# Editing a minibinder against an Erwinia exported protein

The starting design is a 74-residue minibinder that lays two helices against its target, an exported protein from Erwinia. All structures and binding outcomes here are computer predictions, not measurements.

Target sequence: MKKFALFLISVTALTVSQFARAEENCSSKTISWEVDNCSVRNKDATEAILNKEYSAAKKRIEEEYKSDSSIVKFQLKTLLETQRNWLKYREGQCKMEASLADEDSSAHLGMVSICINKLDKQRIAQFKEMPYG

Starting design: DEELAAKYEALYDKARQIIHWIIGVTEDAIAKAAKMSGEDAEKQIEKAMGSVRVLLKQLETTLDQMEDVLDEAQ

The predicted pose of the binder on its target:
């Protein structure tokens, strides 16, 4: 009974987690601009998580180093500088990845959005590892 | 094998994404070419066909990788 209950909870947790965190399945759309708009919505949702995780990383840094304000100041200043540089990297990378479509096309917007979504997820993972010490 | 199944699903999603990009690039080029004169329309289609060729090679590579995963699962 306890083993079956734990199994059922695990299966339910996987399905609920999938629905609660699942991005939209953009490949299920049949109209091209709807697929591209779906990619934009997924990118916007991930960007909101990125901003939240950036703020959370700042708070963890402040708490970790709260006994030494000069360390907090250095860490937060460097984090901001690193984030600005990363945004420039993201822009350039996604221009390259979307270059097969004309810049004014819905396909280009979709390609950029998929690229941004991917890079945002990688950066979120890096924020979750902070602070380092 | 759960790890091979996850790899196969990722490759499948990539293949569908490439197909969507081929369709989108083609539709955009056709819509633009319909508003152009002969030589400009021809250049628009030729540029799109160049992009489609690259995307089709990426699709072929992705399908080959999916076959490799199926072979590894044996």
């Amino acid at each position: 009974m306890k083993k079956f209950a734990l199994f059922l909870i695990s299966v339910t947790a996987l399905t609920v987690s999938q629905f609660a965190r699942a991005e939209e399945n953009c490949s299920s759309k049949t109209i091209s601009w709807e697929v591209d708009n779906c990619s934009v919505r997924n990118k916007d949702a991930t960007e909101a998580i990125l901003n939240k995780e950036y703020s959370a990383a700042k708070k963890r840094i402040e708490e970790e180093y709260k006994s030494d304000s000069s360390i907090v100041k250095f860490q937060l200043k460097t984090l901001l500088e690193t984030q600005r540089n990363w945004l420039k990297y993201r822009e350039g990378q996604c221009k390259m990845e979307a270059s097969l479509a004309d810049e004014d096309s819905s396909a280009h917007l979709g390609m950029v959005s998929i690229c941004i979504n991917k890079l945002d997820k990688q950066r979120i993972a890096q924020f979750k590892e902070m602070p380092y010490g | 094998d759960e790890e091979l199944a996850a790899k196969y699903e990722a490759l499948y999603d990539k293949a569908r994404q490439i197909i969507h990009w081929i369709i989108g690039v083609t539709e955009d080029a056709i819509a633009k070419a319909a508003k152009m004169s002969g030589e400009d329309a021809e250049k628009q289609i030729e540029k799109a066909m160049g992009s489609v060729r690259v995307l089709l090679k990426q699709l072929e590579t992705t399908l080959d990788q999916m076959e490799d995963v199926l072979d590894e699962a044996q």

On the binder's first helix, Arg16 hydrogen-bonds to the backbone of target Ser27, while His20 and Glu27 meet the target helix carrying Ser32, Val35 and Asp36. Binder Gln17 and Trp21 rest on target Ile114, with Trp21 also covering Met111.

Both binder helices meet a target loop running from Leu100 to Ser105. Binder Val25, Ser51, Val54 and Leu55 surround its nonpolar Leu100 and Ala101, while binder Asp28, Lys32, Gln44 and Lys47 face its acidic stretch, Asp102 to Asp104.

Every edit is in the binder. Each mutant is compared with the working design, the best so far, which stays the same unless edits are carried forward.

## p.Leu55Trp and p.Gln58Phe

What happens when the second helix gains two aromatic rings?

Result: The pair is predicted to be severely damaging. Leu55 rests against target Leu100 and Gln58 grazes it, but the mutant cannot be placed reliably on the target. Crowding is a plausible cause, though neither ring can be blamed alone.

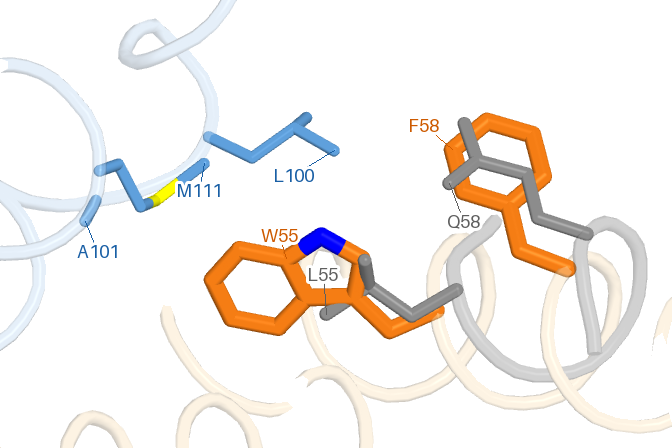
The edits p.Leu55Trp and p.Gln58Phe near target Leu100, Ala101 and Met111, with old side chains gray, new ones orange and target residues blue. Only one of the repeated predictions is pictured each time, with dashes for its possible hydrogen bonds; some don't hold up in repeat predictions, and the text doesn't count them.

## p.Ser51Phe and p.Val54Lys

How do a ring at position 51 and a positive charge at 54 fare?

Result: Together they are predicted to be tolerated, without clear gain. Phe51 gives up serine's hydrogen bond to the backbone of target Leu100 and lies against Leu100 and Ala101. Lys54 keeps valine's contact with that leucine, presumably through the hydrocarbon part of its side chain.

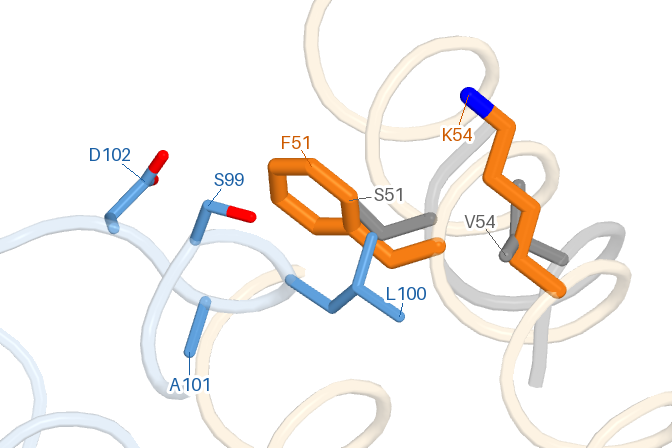
The edits p.Ser51Phe and p.Val54Lys beside target Leu100 and Ala101.

## p.Asp28Glu and p.Gln44Ala

What if the acid at 28 lengthens while position 44 shrinks to alanine?

Result: This mutant is predicted to bind more weakly. Asp28 touches target Ser105 near the like-charged Asp102 and Asp104, and Gln44 hydrogen-bonds to Asp102. The new placement is uncertain, but glutamate retains the charge and alanine cannot make that bond, so either could contribute.

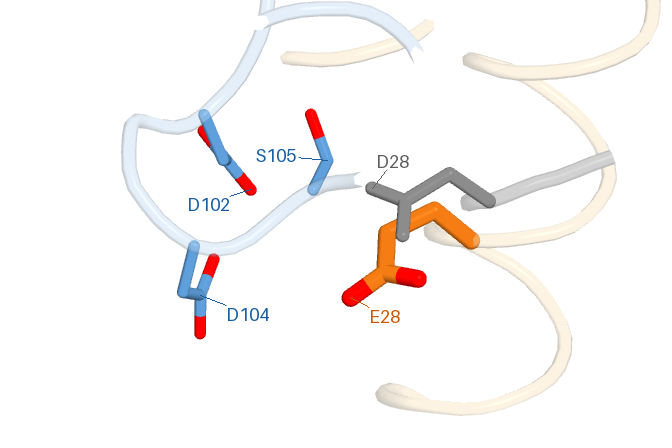
The edit p.Asp28Glu with target Asp102, Asp104 and Ser105.

## p.Asp28Ser and p.Val54Leu

How does a neutral serine at 28 combine with leucine at 54?

Result: The combination is computed to be strongly unfavorable. Removing a negative charge near target Asp102 and Asp104 sounds helpful, and leucine stays nonpolar where valine meets target Leu100. Yet no dependable arrangement emerges, so contacts cannot explain the loss.

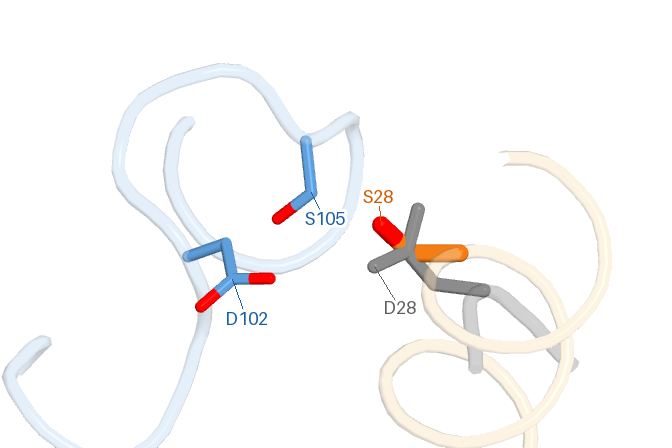
The edit p.Asp28Ser near target Asp102 and Ser105.

## p.His20Trp and p.Val25Ala

What follows from enlarging position 20 and trimming 25 on the first helix?

Result: These edits are expected to hurt. His20 touches target Ser32 and Val35 and hydrogen-bonds to Asp36, while Val25 covers target Ala101. The mutant's position is unresolved; tryptophan may be too bulky, alanine too small, or both.

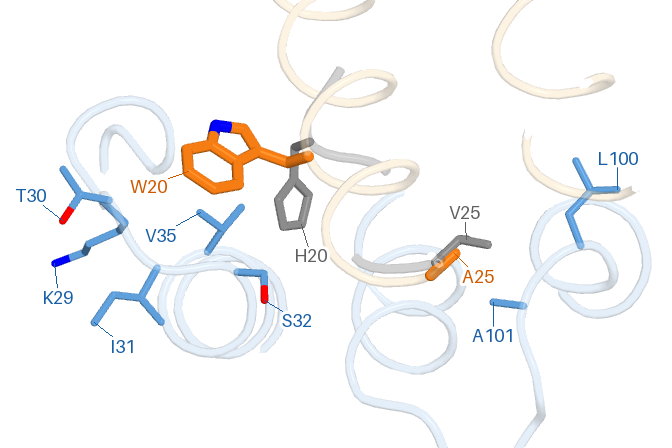
The edits p.His20Trp and p.Val25Ala with target Ser32, Val35 and Ala101.

## p.Lys32Asn and p.Gln44His

Can asparagine at 32 and histidine at 44 stand in for the original polar residues?

Result: The mutant is predicted to bind far worse. Binder Lys32 forms salt bridges with target Asp102 and Asp104, and Gln44 also bonds to Asp102. No trustworthy complex is found after the swap. Losing a positive charge beside the acidic loop is a likely factor, although histidine may share the blame.

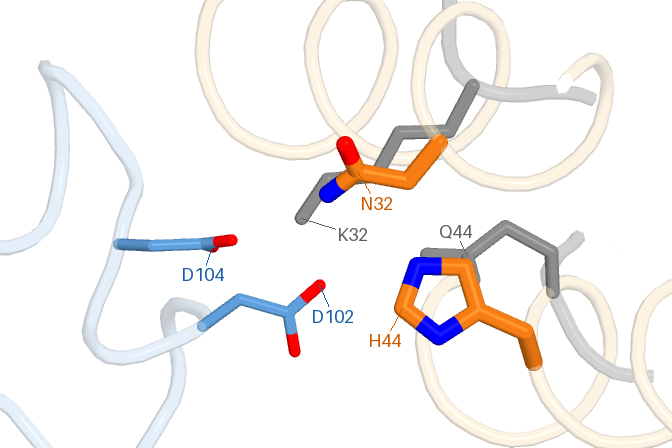
The edits p.Lys32Asn and p.Gln44His beside target Asp102 and Asp104.

## p.Lys47Tyr

What does tyrosine do in place of lysine on the second helix?

Result: The edit is computed to be unfavorable. A salt bridge with target Asp102 gives way to a glancing touch. Since this edit stands alone, it suggests that charge pairing matters here.

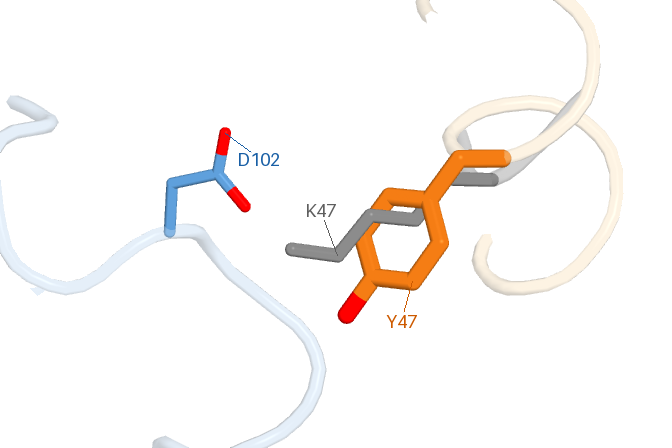
The edit p.Lys47Tyr next to target Asp102.

## p.Arg16Val and p.Val25Ile

How does the first helix respond to valine at 16 and isoleucine at 25?

Result: The mutant is predicted to bind more tightly, and both edits are carried forward. Val16 loses arginine's backbone hydrogen bond and only brushes target Ser27. Ile25, a carbon larger than valine, reaches target Leu100 as well as Ala101. A fuller nonpolar fit may help, but the edits' contributions cannot be separated.

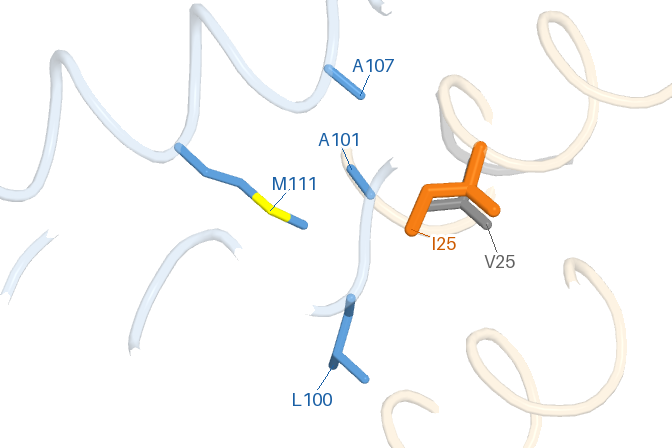
The edit p.Val25Ile among target Leu100, Ala101, Ala107 and Met111.

## p.Ser51Trp

What comes of putting the largest side chain at position 51?

Result: Tryptophan is predicted to be highly damaging. It spreads over target Leu100, Ala101 and Asp102 but forfeits serine's hydrogen bond to the backbone. Binder Ile25 also loses target Leu100, and binder Glu27 its bond to target Ser32, suggesting that the ring disturbs the wider fit.

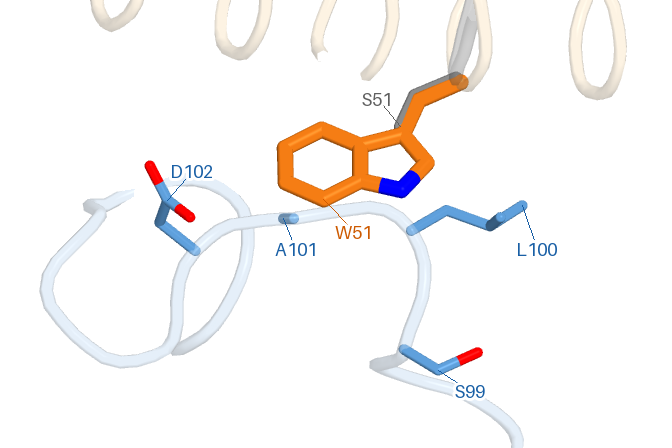
The edit p.Ser51Trp along target Ser99 to Asp102.

## p.Gln44Arg

Does a positive charge at position 44 change things?

Result: Arginine is expected to hurt. It turns glutamine's hydrogen bond with target Asp102 into a salt bridge, which does not explain the decline. With binder Lys32 and Lys47 already pairing with that acid, more positive charge may be surplus.

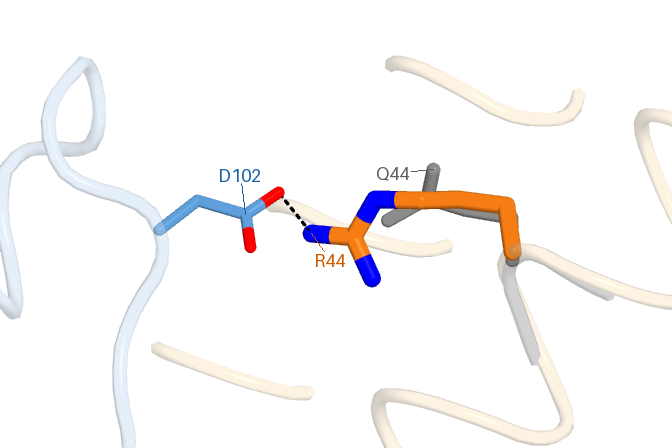
The edit p.Gln44Arg with target Asp102.

## p.Gln17Phe and p.Glu27Tyr

What if two polar residues on the first helix become aromatic?

Result: The pair is computed to be roughly neutral and is not kept. Phe17 extends glutamine's contact with target Ile114 to Cys26 and Val35, whereas Tyr27 loses the bond to target Ser32 and finds no lasting partner. Elsewhere, binder Asp13 bonds to target Ser27 and binder Ile25 leaves target Leu100. Gains and losses may cancel.

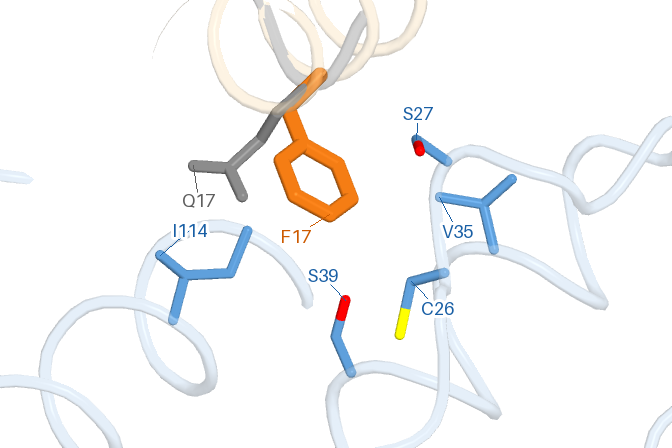
The edit p.Gln17Phe near target Cys26, Val35 and Ile114, with the old binder overlaid on the new pose.

## p.Gly24Arg

What happens when glycine in the first helix becomes a long, charged arginine?

Result: This mutant is predicted to bind worse. Glycine scarcely reaches target Ser32 and Ala107; arginine contacts both, pairs with Asp36 and hydrogen-bonds to Ser106. Binder Asp13 gains target Ser27 while binder Ile25 loses target Leu100. The richer contacts do not account for the outcome, though confining a large charged group may be costly.

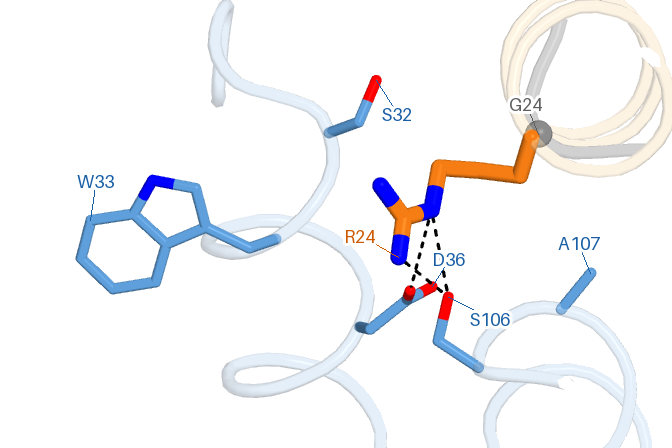
The edit p.Gly24Arg among target Ser32, Asp36, Ser106 and Ala107.

## p.Trp21Phe and p.Gly24Gln

How does glutamine at 24 fare alongside a smaller ring at 21?

Result: The edits are predicted to be tolerated, with no gain to carry forward. Phe21 keeps target Met111 and Ile114 and adds Ala107 and Gly110, while Gln24 hydrogen-bonds to target Ser32, Asp36 and Ser106. Binder Asp13 again engages the target, but binder Ile25, Glu27 and Asp28 lose contacts, perhaps offsetting the additions.

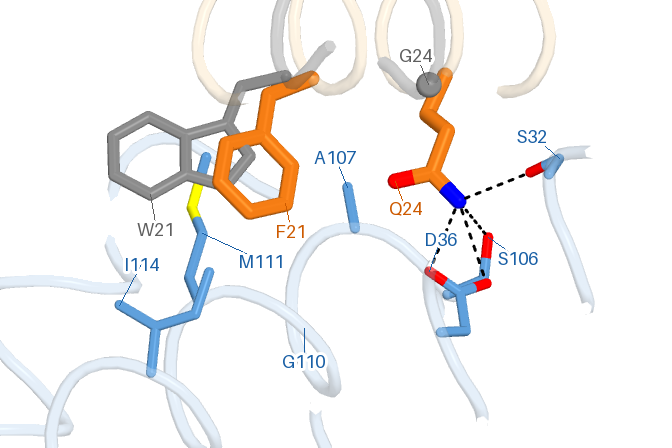
The edits p.Trp21Phe and p.Gly24Gln with target Ser32, Asp36, Ser106, Met111 and Ile114.

## p.Ser51Leu

Does a medium-sized nonpolar residue suit position 51?

Result: Leucine is computed to be very unfavorable. Its side chain cannot reproduce serine's bond to the backbone of target Leu100, and the binder finds no convincing placement. That bond is unlikely to be the whole story, since phenylalanine also lacks it and is tolerated alongside p.Val54Lys.

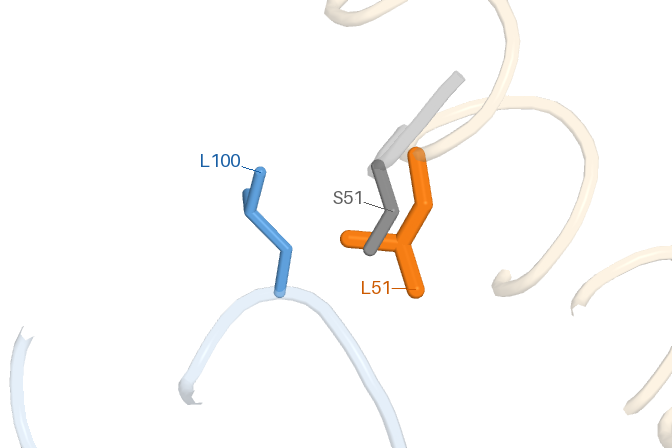
The edit p.Ser51Leu beside target Leu100.

## p.His20Met

What does flexible methionine do in place of the ring at 20?

Result: The edit is predicted to be advantageous and joins the working design. Met20 drops histidine's bond to target Asp36, keeps Ser32 and Val35, and adds Thr30 and Ile31. Its pliable chain may follow this surface better than histidine or tryptophan. Binder Asp13 and Trp21 gain target Ser27 and Ala107, respectively, while binder Ile25 slips off target Leu100.

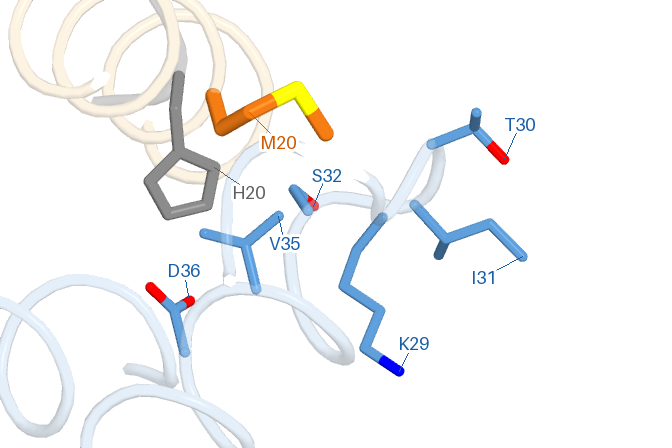
The edit p.His20Met with target Thr30, Ile31, Ser32, Val35 and Asp36.

## p.Trp21Phe

What does phenylalanine at 21 do on its own?

Result: The mutant is predicted to bind about as well, so tryptophan stays. Either ring covers target Ala107, Gly110, Met111 and Ile114, which suggests the smaller one suffices. Binder Ile23 loses touch with target Ser32 at no evident cost.

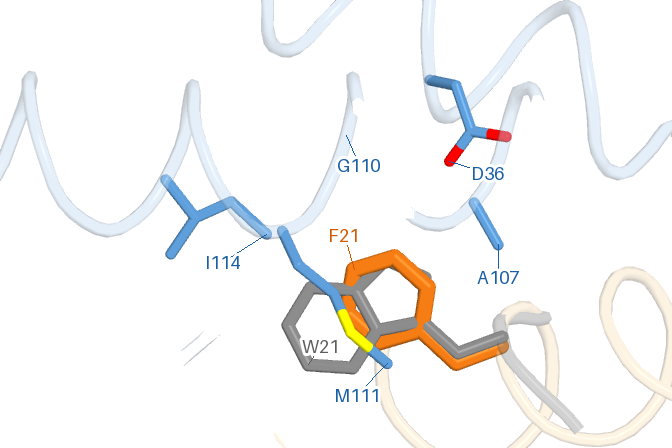
The edit p.Trp21Phe against target Ala107, Gly110, Met111 and Ile114.

## p.Gln17Tyr

How does tyrosine compare with glutamine at position 17?

Result: Tyrosine is expected to help, and it is carried forward. In the working design, Gln17 hydrogen-bonds to target Ser39; Tyr17 instead settles against target Cys26, Val35 and Ile114. A broad ring plausibly suits this nonpolar patch, even though binder Met20 loses target Ile31.

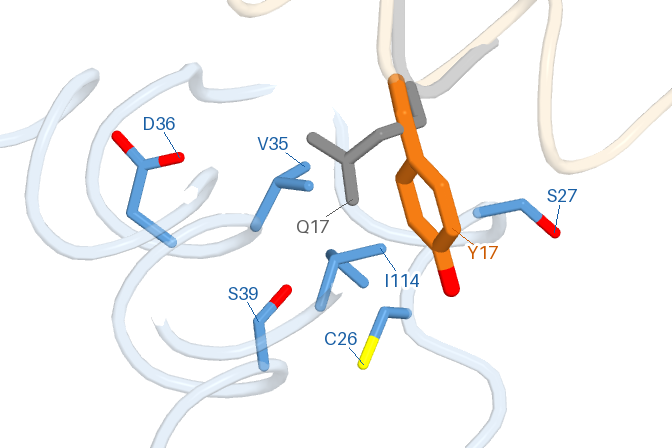
The edit p.Gln17Tyr near target Cys26, Val35, Ser39 and Ile114.

## p.Tyr17Gln and p.Asp28His

What if glutamine returns to 17 while histidine replaces the acid at 28?

Result: The pair is predicted to bind more weakly. Gln17 retains only target Ile114 from tyrosine's patch. His28 removes the like-charge pairing, touches target Asp102 and Ser105, and hydrogen-bonds to Asp104. Undoing the favorable tyrosine probably contributes, leaving histidine's own effect unknown.

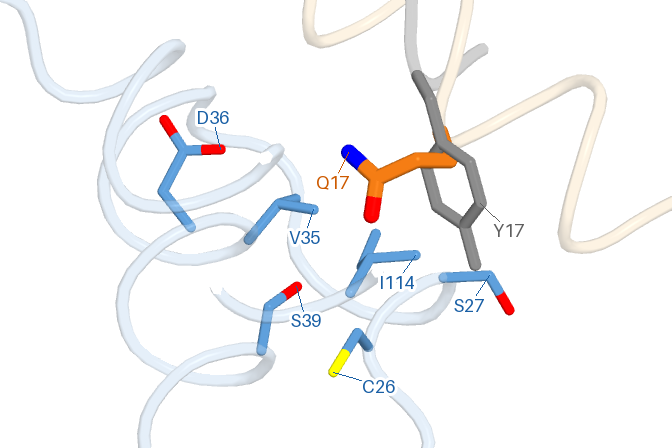
The edit p.Tyr17Gln with target Cys26, Val35 and Ile114.

## The design with p.Arg16Val, p.Gln17Tyr, p.His20Met and p.Val25Ile

The best design overall carries these four first-helix edits. It is predicted to bind far better than the starting design, and its interface is modelled with confidence.

Final design: DEELAAKYEALYDKAVYIIMWIIGITEDAIAKAAKMSGEDAEKQIEKAMGSVRVLLKQLETTLDQMEDVLDEAQ

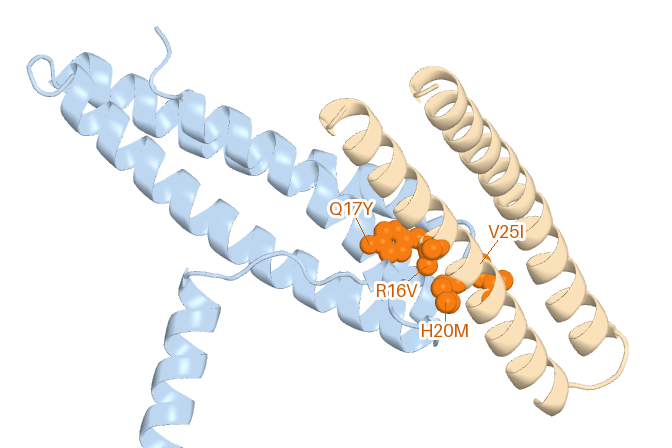
The whole final complex, with the target pale blue, the binder pale orange and side chains that differ from the start as orange spheres.

## What this target wants from a binder

The predictions favor largely nonpolar coverage from the binder's first helix: tyrosine at 17 against target Cys26, Val35 and Ile114, methionine at 20 along target Thr30, Ser32 and Val35, and tryptophan or phenylalanine at 21 over target Met111 and Ile114. Isoleucine at 25, beside target Ala101, is favored jointly with valine at 16.

At the target's acidic loop, they favor keeping binder Lys32, Gln44 and Lys47. Around target Leu100, nothing tried improves on binder Ser51, Val54 and Leu55. Binder Asp28 looks electrostatically awkward, yet every mutant replacing it fares worse, always with another edit present.

The predictions argue against arginine at binder positions 24 or 44, tyrosine at 47, leucine or tryptophan at 51, and paired aromatics at 55 and 58. On this surface, an added salt bridge or hydrogen bond is not enough to expect tighter binding.